# Shaping a minibinder against a macro domain

A phenylalanine stood out on one of the target's loops, with a tyrosine next to it, in a site built largely from loops. The target was a macro domain-containing protein from Chondrinema litorale, possibly just one domain of it, and the binder was a helical miniprotein of 73 residues.

Target sequence: MSKLAIIKGDITEVEVDAIVNSSNTNLLGYANGNGVTATILKKGGGDILKACKQVIIKKGSLLPGEAVLTTAGKLQAKKIIHTVGPIWNDGQSQEEILLTNCYDNALQLAVEHGLSSIAFPNISTGFYKFPIEIAAEIAIGTCQWFLKKEEGKILQKVLIVCHNEANYKQCMLALEKSKH

Starting binder: MSEKEKIKKRNKKLFKRQLSLELKQAQKALEKGGEFVIPDEAIEALELLKQNNPDNREVIEDVIEEYKKIKKQ

Nothing was tested at the bench, so every structure and every change in binding is a computed prediction. Each round altered the baseline, the best design so far, and its swaps were kept only if the result ranked better.

## The middle of helix 1 and the end of helix 2

The first round tried Q18I, in the binder's first helix, and predicted affinity fell sharply. Gln18 had rested against the target's Thr25, Pro64 and Ile87 and hydrogen-bonded to the backbone of Gly85. With isoleucine, the binder could not be placed reliably. A hydrocarbon side chain cannot make that bond, which may have been the cause.

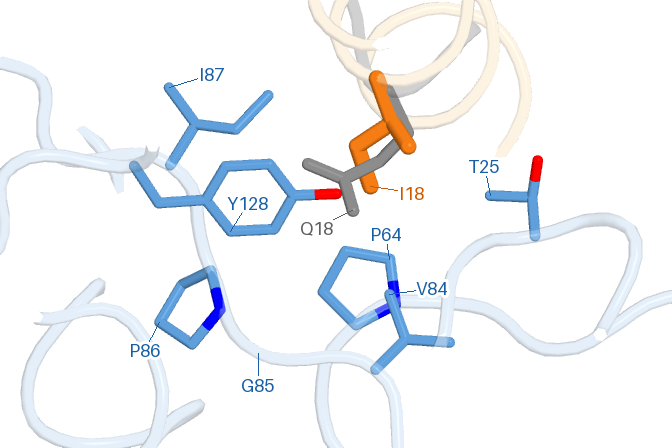
Q18I laid onto the earlier pose, with the old side chain gray, the new one orange, and target residues including Thr25, Pro64, Gly85 and Ile87 blue. These views use one predicted model apiece and draw its polar contacts as dashes; a bond that most other predictions lack is treated as absent in the text.

Next came L48F in helix 2, which left predicted binding essentially unchanged. Leucine had touched Lys53 and Ile56 on a target helix, and phenylalanine reached Ile57 too. Elsewhere, the binder's Glu22 lost its hydrogen bond to the target's Tyr128, perhaps offsetting the wider contact.

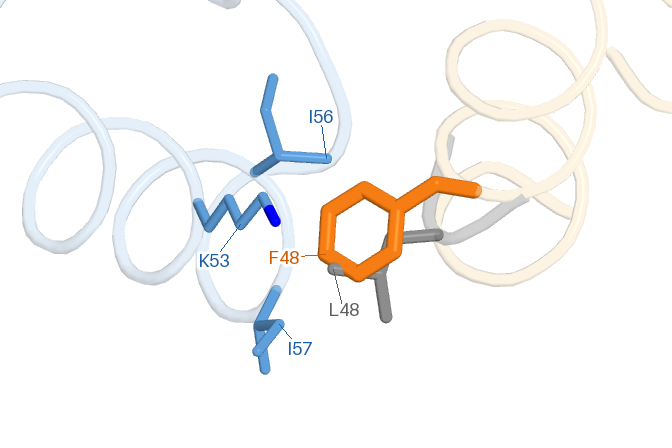
L48F beside the target's Lys53, Ile56 and Ile57.

One turn along, N52M ranked level with the baseline. Asparagine had met the target's Ile57, while methionine spread over Ile56 and Gly60 as well. Covering more of this greasy patch brought no evident benefit.

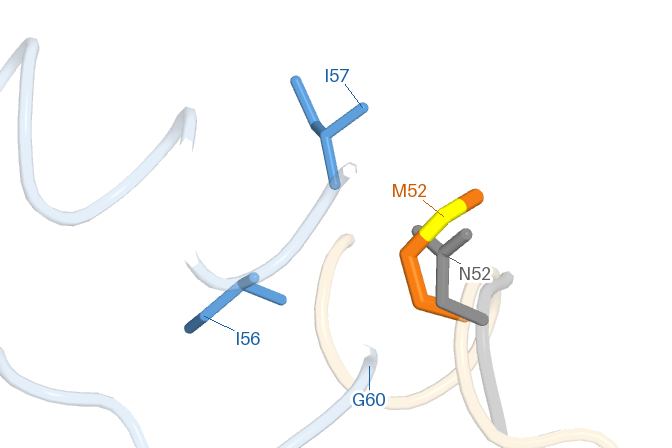
N52M with the target's Ile56, Ile57 and Gly60.

Back in helix 1, Q18V scored far below the baseline. Glutamine's fit among the target's Thr25, Pro64, Gly85 and Ile87 again gave way to an uncertain placement. Like isoleucine, valine branches close to the backbone and has no polar tip, so it probably fell short for the same reason.

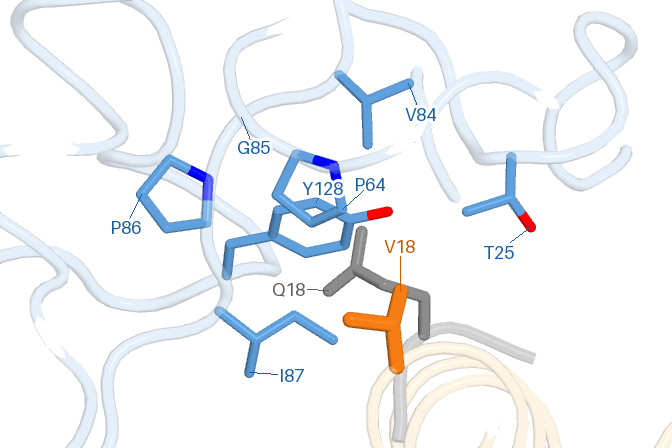
Q18V among target residues including Thr25, Pro64, Gly85 and Ile87.

## Around the target's aromatic loops

F36G, in the loop after the binder's first helix, was predicted to be harmless, though no help. Phe36 had lain against the target's Ala31 and Gly33, whereas glycine only grazed that loop. The ring apparently contributed little there. The starting design remained the baseline.

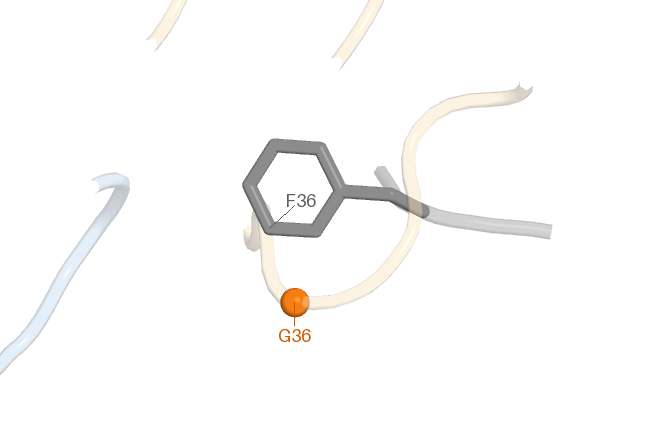
F36G, with the old binder laid onto the new pose and no target residue near enough to draw.

The next round combined R17K/A26Y/L48F, and predicted binding improved, so all three were carried forward. In helix 1, Lys17 kept arginine's hydrogen bond to the target's Ser93 but gave up its contact with Asn89. The binder's Ala26 had scarcely reached the target's Ala31, while Tyr26 settled against the target's Tyr30 and Phe127. Phe48 again extended to the target's Ile57.

An aromatic ring among aromatic neighbours was an appealing explanation, since L48F alone had been neutral. But neither helix 1 swap was tried by itself, so the credit belonged to the combination.

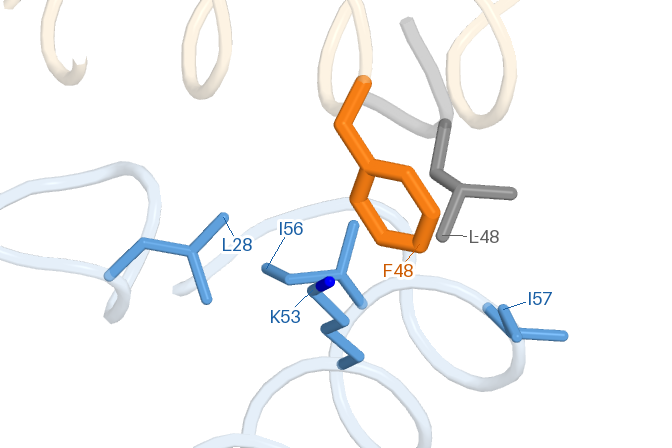
L48F with the target's Leu28, Lys53, Ile56 and Ile57.

With L19M, also in helix 1, predicted affinity rose, and the swap joined the baseline. Leucine and methionine both merely brushed the target's Thr25, so the local contacts did not explain the gain. A subtle resettling may have helped: the binder's Gln18 regained a contact with the target's Ile87 that it had lost a round earlier, and the binder's Asn53 formed a hydrogen bond to the target's Ser61.

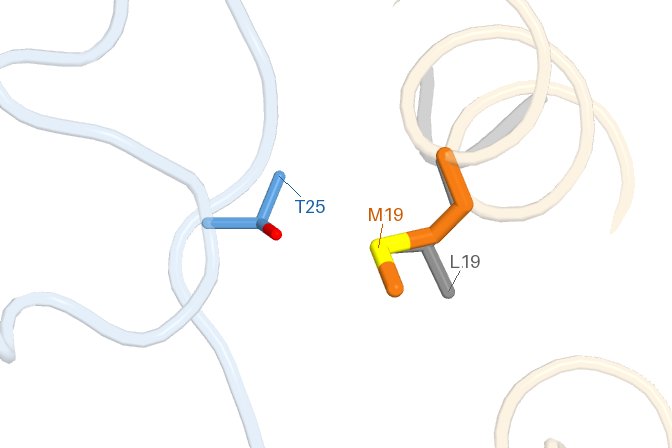
L19M near the target's Thr25.

Further along that helix, Q25V made no real difference to the ranking and was set aside. Gln25 had leaned on the target's Ile87 and Phe127 and hydrogen-bonded to the latter's backbone. Valine kept the packing without the bond. Either that bond mattered little, or new ones between the binder's Glu22 and the target's Thr25 made up for it.

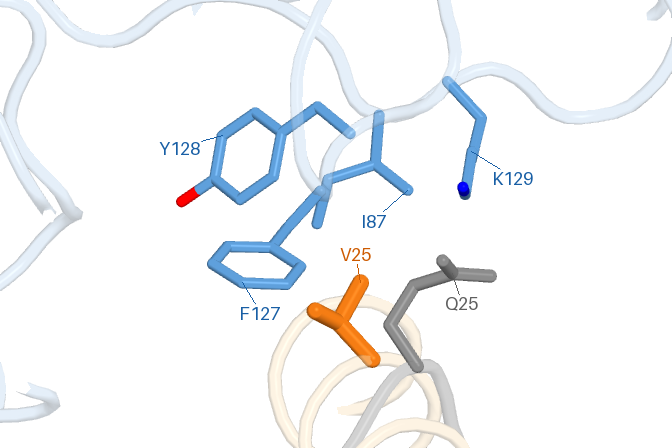
Q25V beside the target's Ile87, Phe127, Tyr128 and Lys129.

## Behind the contact face

K13E reversed a charge on helix 1, and predicted binding was about the same. Neither lysine nor glutamate had a lasting contact with the target, and both suit a helix surface, which probably explained the tolerance. Lys13 stayed.

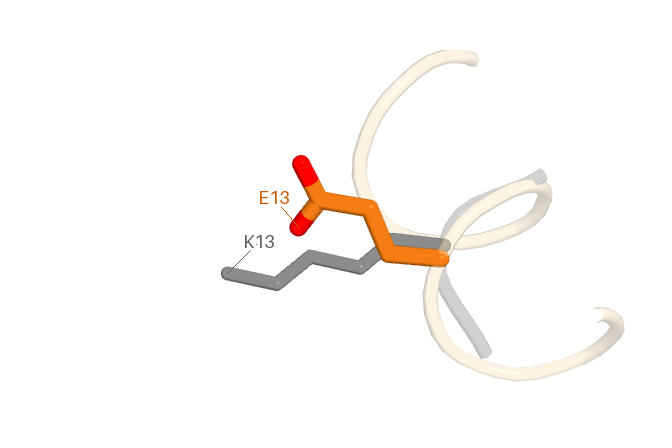
K13E, with no target residue close enough to show.

In helix 3, I70E ranked far worse. Neither side chain held a contact with the target, yet the interface shifted, with the binder's Leu21 leaving the target's Asn89 and its Glu22 trading the target's Ile87 for Asn24. Isoleucine may have helped hold the binder's helices together, a job poorly suited to a charged group, though the contacts alone could not establish that.

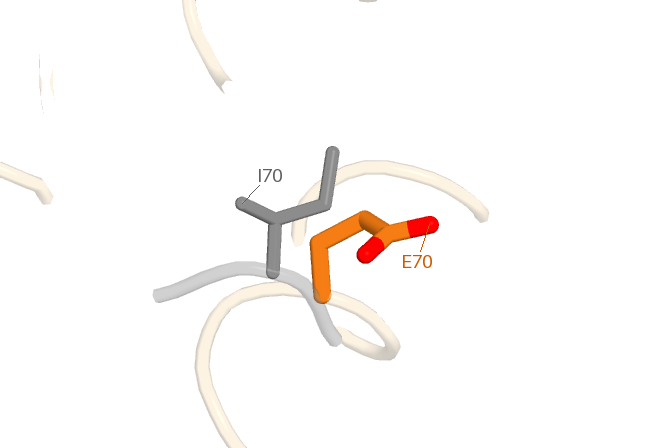
I70E, with no target residue within drawing range.

## The target's helix and the loops beside it

The triple swap F36S/F48Y/L49P was predicted to be very harmful. Ser36 lost the phenylalanine's contact with the target's Phe127, while Tyr48 kept the same partners as Phe48. Leu49 had covered the target's Asn26, Ile56 and Ser61, but proline retained only Asn26. Because proline lacks the backbone hydrogen a helix relies on, it was the natural suspect, although this round could not separate the three.

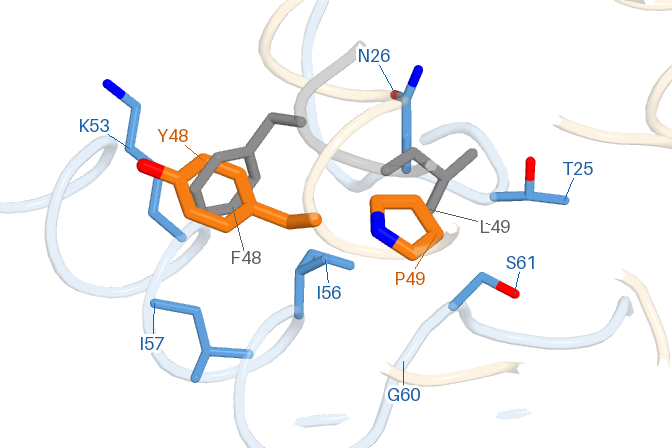
F48Y/L49P with target residues including Asn26, Lys53, Ile56, Ile57 and Ser61.

F48W scored below the baseline. Tryptophan kept phenylalanine's contacts with the target's Lys53, Ile56 and Ile57 and added Leu28. However, the binder's Gln18 lost its bond to the target's Gly85, and the binder's Leu49 parted from the target's Ser61. Where leucine and phenylalanine had both fitted, the bulkier double ring may have nudged the binder out of position.

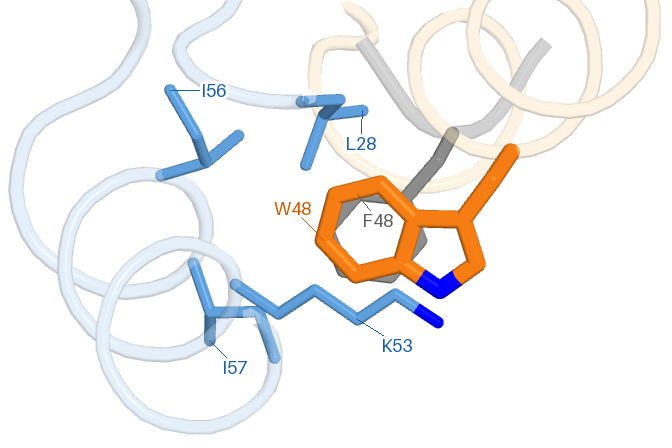
F48W against the target's Leu28, Lys53, Ile56 and Ile57.

With Q18E, predicted affinity fell steeply. Glutamate abandoned the target's Pro64, Gly85 and Ile87, touching Asn24 and hydrogen-bonding to Thr25 instead. The binder moved, and its Phe15 came away from the target's Ser61 and Leu63. Glutamate has nearly glutamine's shape but cannot donate a hydrogen bond to a backbone carbonyl. Neither can isoleucine or valine, so a missing donor was a plausible common cause.

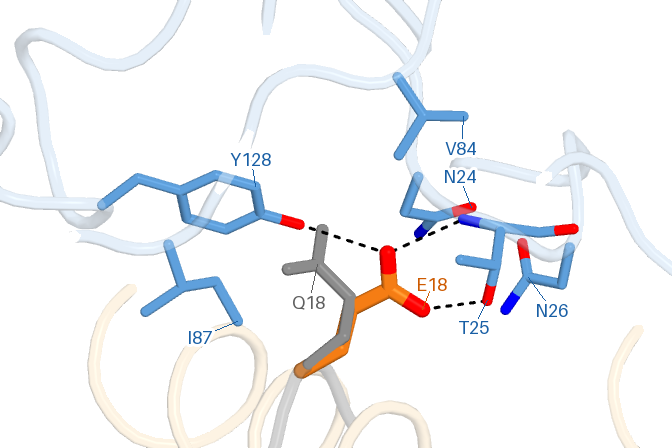
Q18E, with the old binder laid onto the new pose, near target residues including Asn24, Thr25 and Ile87.

Next door, K17Q ranked better and was kept. Lysine and glutamine both hydrogen-bonded to the target's Ser93, and the only other difference was that the binder's Phe36 slipped off the target's Phe127. The contacts therefore offered no clear reason, though they suggested that this position needed no positive charge.

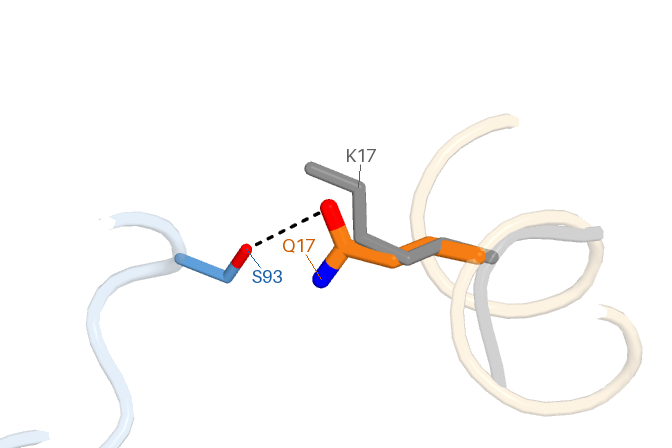
K17Q beside the target's Ser93.

In helix 2, L49Q improved predicted binding and entered the baseline. Leucine had simply lain against the target's Asn26, Ile56 and Ser61. Glutamine kept the Asn26 contact and hydrogen-bonded to the target's Thr25 side chain and to the backbones of Thr25 and Gly60. Loops often leave backbone groups free, and an amide, which both donates and accepts, probably suited them better than a hydrocarbon did.

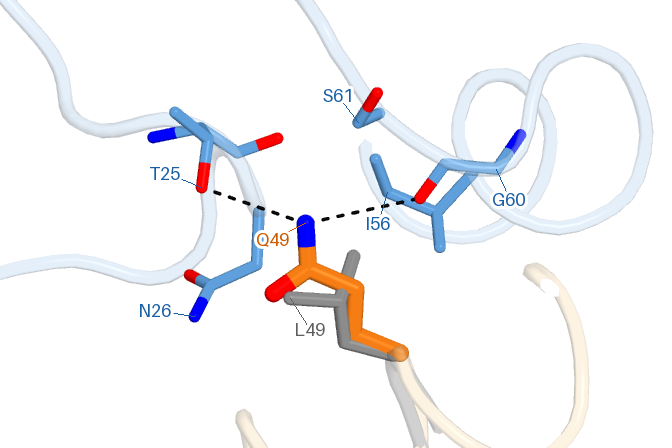
L49Q among the target's Thr25, Asn26, Ile56, Gly60 and Ser61.

## The whole interface

That design was the best overall. It ranked far better than the start, had a confidently predicted interface, and carried R17Q/L19M/A26Y/L48F/L49Q.

Final binder: MSEKEKIKKRNKKLFKQQMSLELKQYQKALEKGGEFVIPDEAIEALEFQKQNNPDNREVIEDVIEEYKKIKKQ

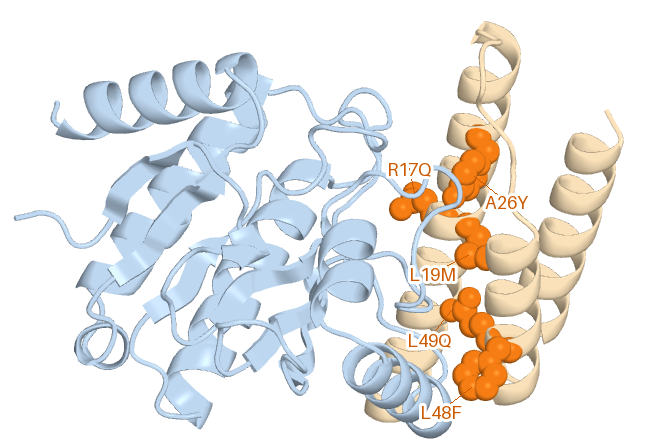
The final complex, with the target pale blue, the binder pale orange, and side chains that differ from the start as orange spheres.

So what did this target want? The predictions favored neutral amides reaching the backbone of its loops: the binder's Gln18 at the target's Gly85, and its Gln49 between the target's Thr25 and Gly60. They also preferred glutamine to lysine at binder position 17, and methionine to leucine at 19, for less obvious reasons.

Around those positions, the best model placed the binder's Phe15 on the target's Leu63 and its Leu21 on the target's Ile87, though neither was varied. Its Tyr26, against the target's Phe127, was favored only as part of a combination. Leucine or phenylalanine at binder position 48 suited the target's helix, and positions 13, 25, 36 and 52 tolerated the single swaps tried.

The predictions argued against branched hydrocarbons or an acid at 18, tryptophan at 48, an acid in place of the binder's Ile70 and, less certainly, proline within helix 2. Overall, they favored well-placed hydrogen bonds to the target's loops over simply covering more of its helix.